Editing a nanobody against a bacterial PIN domain protein

A helical glutamate, hydrogen-bonded to both the backbone and the side chain of a binder threonine, marks this site on a bacterial PIN domain-containing protein. The binder is a nanobody of 113 residues. Nothing here is measured: every structure and outcome is a computed prediction.

Target sequence: MAKVYIETSIVSYLTARPSNNLIAAAWQKGTADWWETQRKRFSLYISEVVIEEAGRGDESAASRRLAILEDIEILQLDEKSVELSKALIGEGGIPKKALDDALHVAVSAVNRMDFLLTWNCRHIDNAEKKPKIRAIIENHGYHCPEIATPIELMGVYDDD

Starting nanobody: QVQLVESGGGLVQPGRSLRLSCAASGYIFELYTQAWYRQAPGKQRELVASIYRDGSTNYADSVKGRFTISRDNGKNTVYLQMNSLKPEDTAVYYCNVLAGVYWGQGTQVTVSS

Predicted complex (target, then binder):
Amino acid sequence: MAKVYIETSIVSYLTARPSNNLIAAAWQKGTADWWETQRKRFSLYISEVVIEEAGRGDESAASRRLAILEDIEILQLDEKSVELSKALIGEGGIPKKALDDALHVAVSAVNRMDFLLTWNCRHIDNAEKKPKIRAIIENHGYHCPEIATPIELMGVYDDD
Amino acid sequence: QVQLVESGGGLVQPGRSLRLSCAASGYIFELYTQAWYRQAPGKQRELVASIYRDGSTNYADSVKGRFTISRDNGKNTVYLQMNSLKPEDTAVYYCNVLAGVYWGQGTQVTVSS
């Protein structure tokens, strides 16, 4: 089975209250559809970074996010992942202010994920940034996972 | 492997103080939120205090002003200073990291005359 790393934004969209913003509501629906119809095709992983981020903020909201993660395998953050995250920042792939984004990318690469599933289009799934992110990862001896949104990882093209 | 070992619990009279310690190993200590939880008999485990990566803290309303969470990154240790203890603080206190993923064995605190 292909290995998918679930980045924190996926969990946020799965558990967020319905939005009146049309774009956010569409992303919520796309995430729920992927989760309900597609996730069984894959081996799912999160990391300690996802748990740390999901536990922040309002206690009630954090509890809902953490409940989704309860049975998902947790990748432990190791020194190789920290070193690669520093390279992603220092070589200009991800800004210094986005350390957690760099850690998500690094841990997924070090642990040989096939996909990194995310809605973070600013720092992770950004078309202008991804070529540099990939080059940094591969220059350090790792395989870069395919970075995708839930809509891009649907197995069916033909209808709803 | 992650290990969390609590110490410092005991039997104390109301109004007195205790300091709990949690020695941690097996993870990168300074990257994650450390927390104290407690569980009284027949009740659900509840958050008491958290200390975040940036050093900011959060407390349950029932302990604000009486309890202080702190840590020493050099010793990989989290502390809970408990002042003005009340009988309702009686519980097993657990050290936690990663929002409930890793737990210590707990240390009993009993506040009684």

Numbering is sequential along each chain and follows no antibody scheme. The glutamate is target Glu52, and its partner is binder Thr33 in CDR1, the first binding loop. Each design makes one edit to the current lead, the best nanobody so far, and is compared with it.

Arg53→Ser changes a CDR2 residue that forms a salt bridge with target Asp100 but lies near the like charge of target Arg56. Would binding suffer?

Result: Yes, predicted binding suffers. The variant cannot be placed reliably on the target, but losing the salt bridge plausibly costs more than easing the repulsion gains.

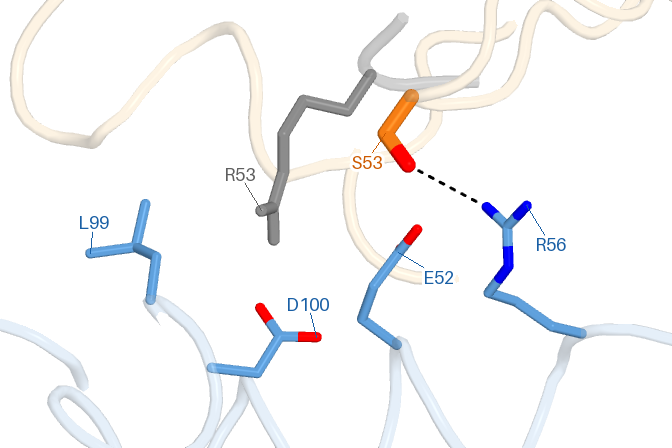
Arg53→Ser, with the old side chain gray, the new one orange, and target Glu52, Arg56, Leu99 and Asp100 blue. These views use one predicted model apiece and draw its polar contacts as dashes; some don't hold up in repeat predictions, and the text doesn't count them.

In CDR3, Ala99 rests against target Leu66. Is binding preserved in the Ala99→Leu design?

Result: No, it is predicted to fall. No dependable pose emerges, so a poor fit for the larger hydrophobic group is only a guess.

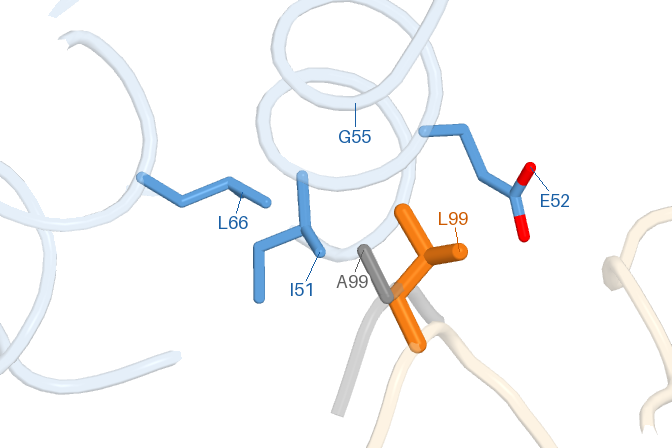
Ala99→Leu beside target Ile51, Glu52, Gly55 and Leu66.

In CDR1, Tyr32 lies against target Glu48 and Glu52 and hydrogen-bonds to Glu48. How does Tyr32→Ala compare with the current lead?

Result: It probably underperforms. Its placement is uncertain, but a methyl group presumably cannot cover the surface that the ring does.

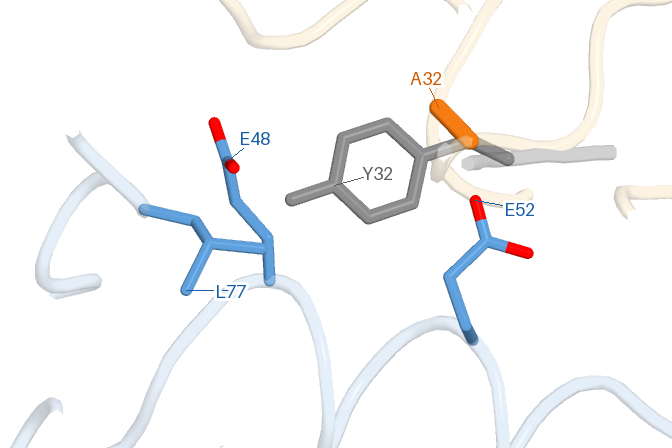
Tyr32→Ala near target Glu48, Glu52 and Leu77.

Leu98 in CDR3 touches target Glu48, Ile51 and Glu52. Is Leu98→Gly beneficial, detrimental or neutral?

Result: Strongly detrimental, by prediction. There is no trustworthy pose to inspect, though glycine removes the whole side chain and may also loosen the loop.

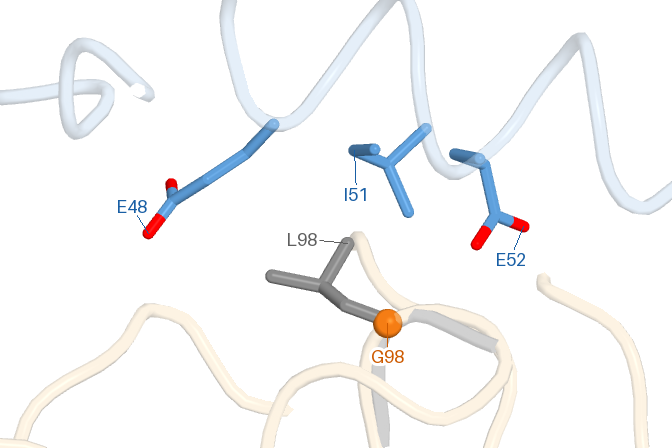
Leu98→Gly, laid onto the earlier design's pose, with target Glu48, Ile51 and Glu52.

Val101, also in CDR3, contacts target Ile51. Is it true that Val101→Arg leaves binding unaffected?

Result: No, predicted binding rises, and this design becomes the current lead. The arginine lies against target Ile74 instead. Its length and positive charge may suit this acidic neighbourhood, although no salt bridge appears.

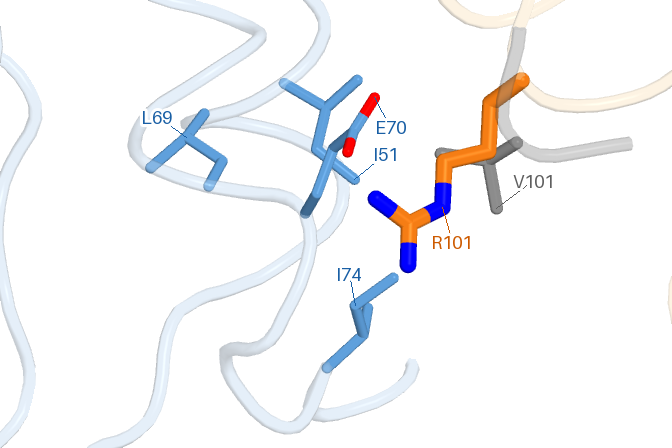
Val101→Arg among target Ile51, Leu69, Glu70 and Ile74.

Tyr32→Lys replaces the binder ring that covers target Glu48 and Glu52 and hydrogen-bonds to the former. Would binding suffer?

Result: Yes, modelled binding suffers greatly. Lysine touches Glu48 and forms a salt bridge with it, but the Glu52 contact goes, as does one that the current lead makes between binder Ile28 and target Leu77. A complementary charge seems a poor substitute for a broad ring.

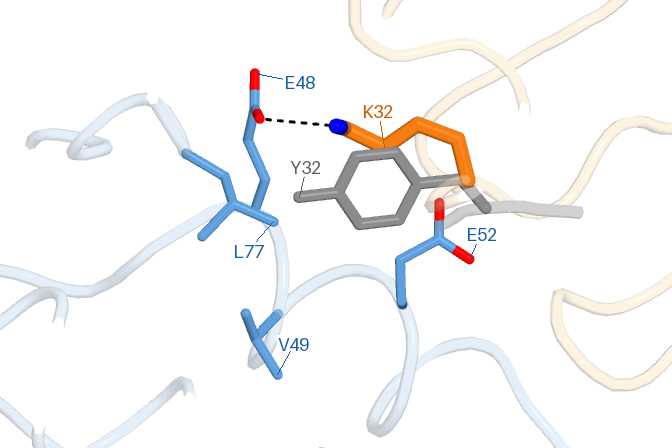
Tyr32→Lys with target Glu48, Val49, Glu52 and Leu77.

Ala99→Val enlarges the small binder side chain that meets target Leu66. Is binding preserved?

Result: No, it is predicted to drop sharply. Valine meets target Ile51 and Gly55 instead. Binder Ile28 trades target Leu77 for Glu79, while binder Leu31 reaches Leu77 and binder Tyr52 reaches target Arg56. These scattered changes suggest that branching next to the backbone pushes the nanobody into a poorer position.

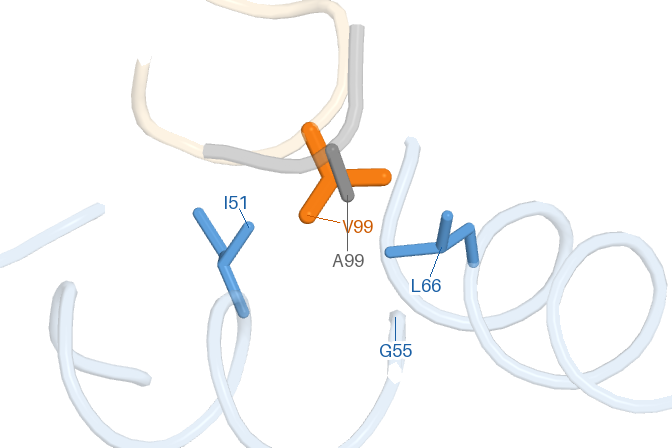
Ala99→Val beside target Ile51, Gly55 and Leu66.

Binder Arg101 leans on target Ile74. How does Arg101→Phe fare against the current lead?

Result: It probably does worse, even though the ring touches target Ile51, Leu66, Leu69 and Ile74. That added hydrophobic contact does not explain the loss; the missing positive charge might.

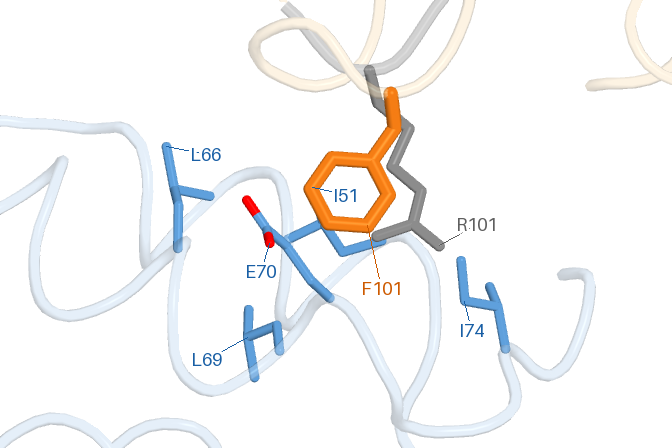
Arg101→Phe among target Ile51, Leu66, Leu69, Glu70 and Ile74.

Ala99→Asn puts a polar amide where the binder's methyl group touches target Leu66. Which label fits: beneficial, detrimental or neutral?

Result: Neutral in the prediction, so alanine stays. Asparagine keeps the Leu66 contact and hydrogen-bonds to the backbone of target Ile51. The bond may just offset the cost of housing a larger group.

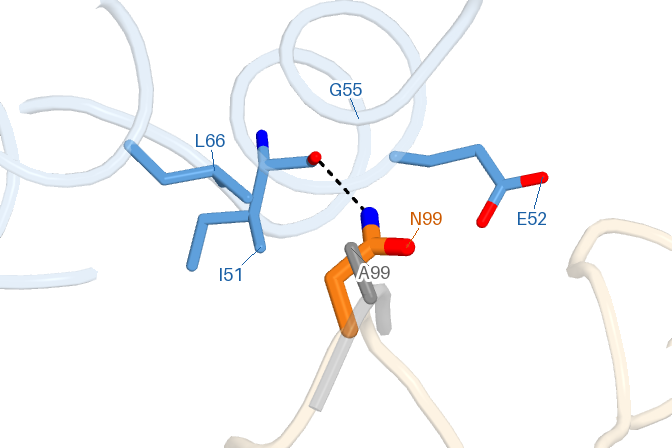
Ala99→Asn with target Ile51, Glu52, Gly55 and Leu66.

Ala99→Ile brings a branched hydrocarbon to the same binder position against target Leu66. Does it leave binding unaffected?

Result: No, computed binding falls steeply. Isoleucine touches target Gly55 in place of Leu66. Binder Tyr32 loses its hydrogen bond to target Glu48 and meets target Leu77, which binder Ile28 leaves, while binder Arg101 gains a hydrogen bond to the backbone of target Leu69. As with valine, early branching appears to unsettle the wider interface.

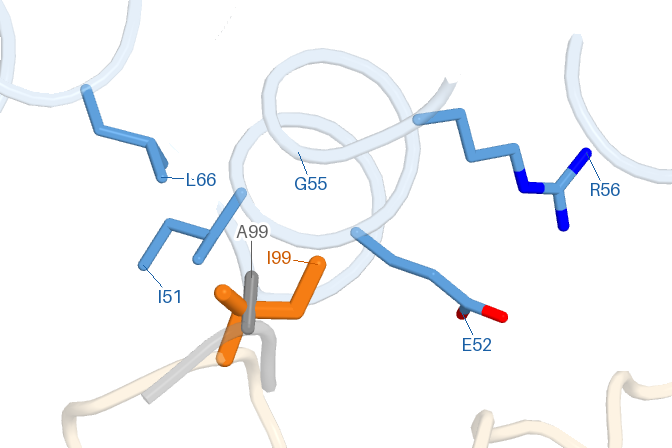
Ala99→Ile near target Ile51, Glu52, Gly55, Arg56 and Leu66.

Binder Tyr52, in CDR2, makes no consistent contact with the target. Would binding suffer with Tyr52→Met?

Result: No, predicted binding actually improves, and Met52 joins Arg101 in the current lead. Methionine only grazes target Arg56, too little to explain the gain.

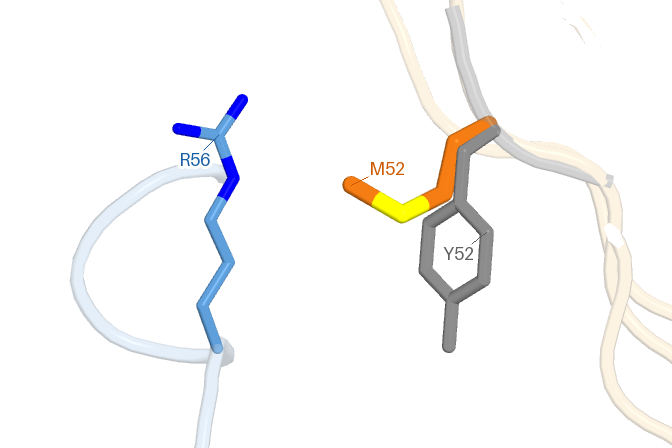
Tyr52→Met beside target Arg56.

In this lead, binder Tyr32 lies against target Glu48, Val49 and Glu52, with its hydroxyl bonded to Glu48. Is binding preserved in the Tyr32→Phe design?

Result: Preserved and greatly improved, by prediction, making this the current lead. The ring keeps the same neighbours without that hydrogen bond, and another, from the backbone of binder Gly26 to target Gln76, also disappears. The ring seems to be what matters, and the hydroxyl may cost more to strip of water than its bond repays.

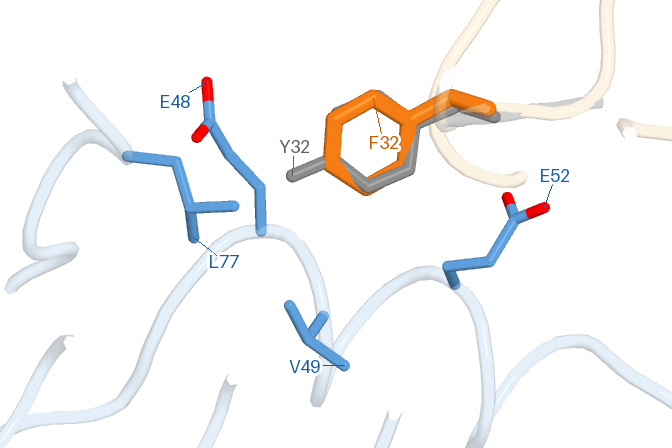
Tyr32→Phe with target Glu48, Val49, Glu52 and Leu77.

Binder Arg53 now touches target Leu99 while still pairing with Asp100 and sitting near Arg56. How does Arg53→Asn compare with the current lead?

Result: It probably falls short. Asparagine finds no lasting contact, likely because it lacks the reach and charge to engage Asp100.

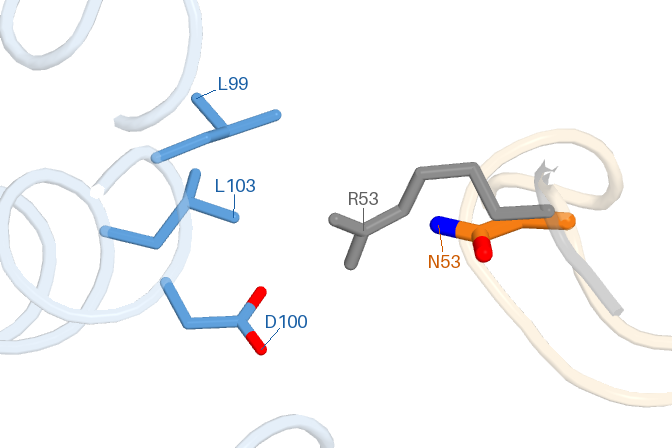
Arg53→Asn near target Leu99, Asp100 and Leu103.

Binder Leu98 at this stage rests against target Glu48. Is Leu98→Phe beneficial, detrimental or neutral?

Result: Neutral as modelled, so leucine stays. Phenylalanine meets the same glutamate. Taken with the glycine design, this suggests that the position needs some bulk but gains nothing from a ring.

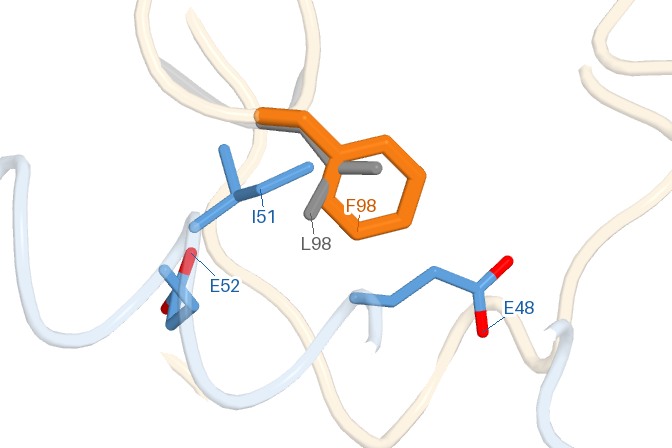
Leu98→Phe beside target Glu48, Ile51 and Glu52.

Binder Thr33 hydrogen-bonds to target Glu52 through both backbone and side chain. Is it true that Thr33→Asp leaves binding unaffected?

Result: No, binding is expected to drop. Aspartate keeps the backbone bond and gains a salt bridge to target Arg56, but loses the side-chain bond and presses a negative charge against Glu52. Those costs apparently outweigh the new pairing.

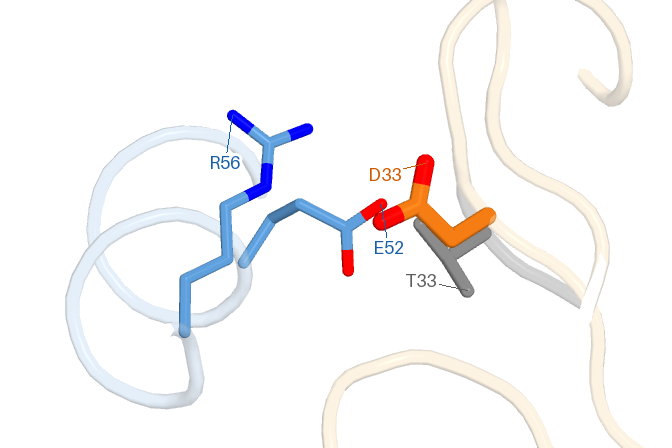
Thr33→Asp with target Glu52 and Arg56.

Arg53→Val puts a short hydrophobic group where the binder touches target Leu99, pairs with Asp100 and approaches Arg56. Would binding suffer?

Result: Yes, predicted binding weakens. Valine holds no stable contact, although binder Leu98 picks up target Ile51. As with serine and asparagine, the lost salt bridge is the likely cause.

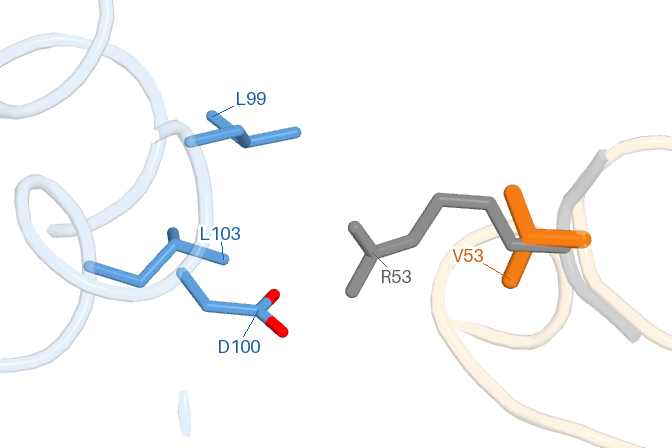
Arg53→Val near target Leu99, Asp100 and Leu103.

Thr33→Phe swaps the binder side chain that hydrogen-bonds to target Glu52 for a large ring. Is binding preserved?

Result: No, it is predicted to be much reduced. The backbone bond survives, the ring lies against Glu52, and binder Arg101 settles against target Ile51. These contacts seem unable to replace the hydroxyl's bond, and the bulk may fit poorly.

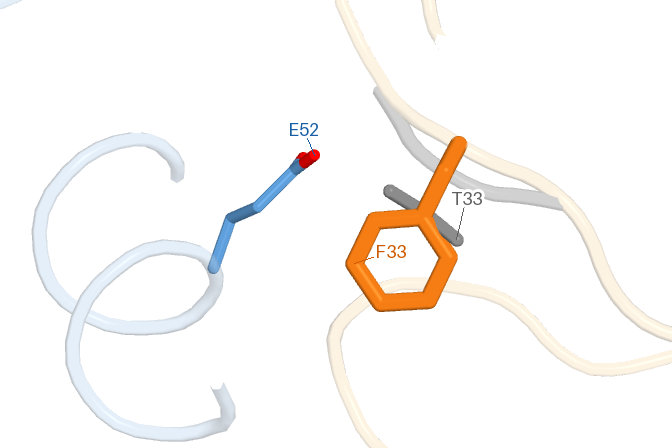
Thr33→Phe beside target Glu52.

In the current lead, binder Arg101 only brushes target Ile51, Leu69, Glu70 and Ile74. How does Arg101→Ile compare?

Result: It probably underperforms. Isoleucine sits against Ile51, as the original valine does. Valine, phenylalanine and isoleucine all trail arginine, which suggests that charge counts for more here than close hydrophobic contact.

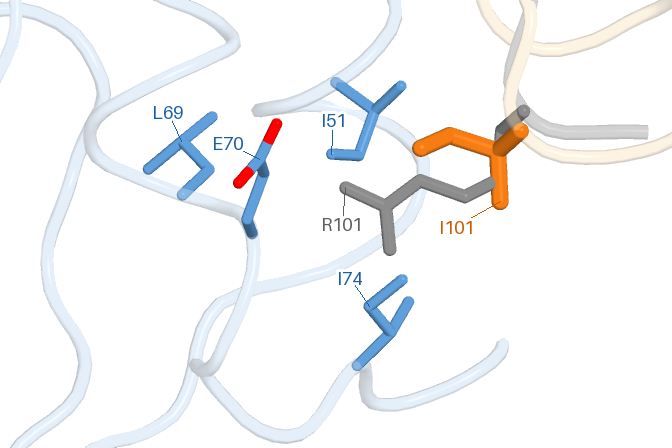
Arg101→Ile among target Ile51, Leu69, Glu70 and Ile74.

The best design overall carries Val101→Arg, Tyr52→Met and Tyr32→Phe. It is predicted to bind far better than the starting nanobody, and its interface is modelled with confidence.

Final nanobody: QVQLVESGGGLVQPGRSLRLSCAASGYIFELFTQAWYRQAPGKQRELVASIMRDGSTNYADSVKGRFTISRDNGKNTVYLQMNSLKPEDTAVYYCNVLAGRYWGQGTQVTVSS

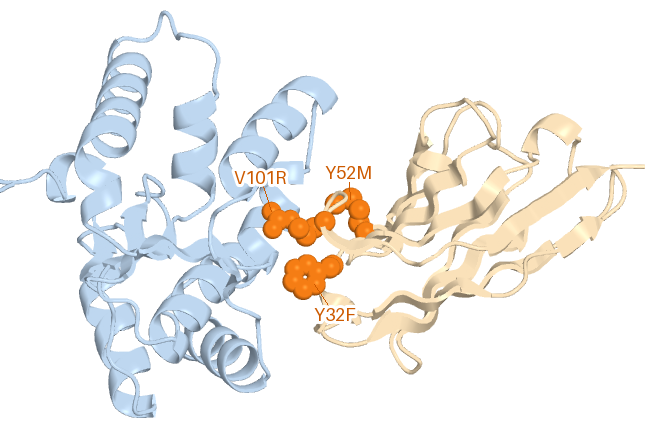
The final complex, with the target pale blue, the binder pale orange and the side chains that differ from the start as orange spheres.

The predictions favor a binder built around the target helix bearing Glu48, Val49 and Glu52. Binder position 32 does best with a plain aromatic ring across those residues, and position 33 with threonine, whose hydroxyl and backbone both bond to Glu52. Position 53 favors arginine reaching target Leu99 and Asp100, despite nearby Arg56. Binder Ile28 adds contact with target Leu77 and Asp78, though no edit tests it.

In CDR3, the predictions favor leucine or phenylalanine at 98, alanine or asparagine at 99 against target Leu66, and arginine at 101. Methionine is preferred to tyrosine at binder position 52, for unclear reasons. The edits to avoid are larger hydrophobic groups at 99, especially valine and isoleucine, glycine at 98, loss of the ring at 32, an acid or bulky ring at 33, and uncharged replacements at 53 or 101. On this target, a new salt bridge or extra contact does not by itself mean better predicted binding.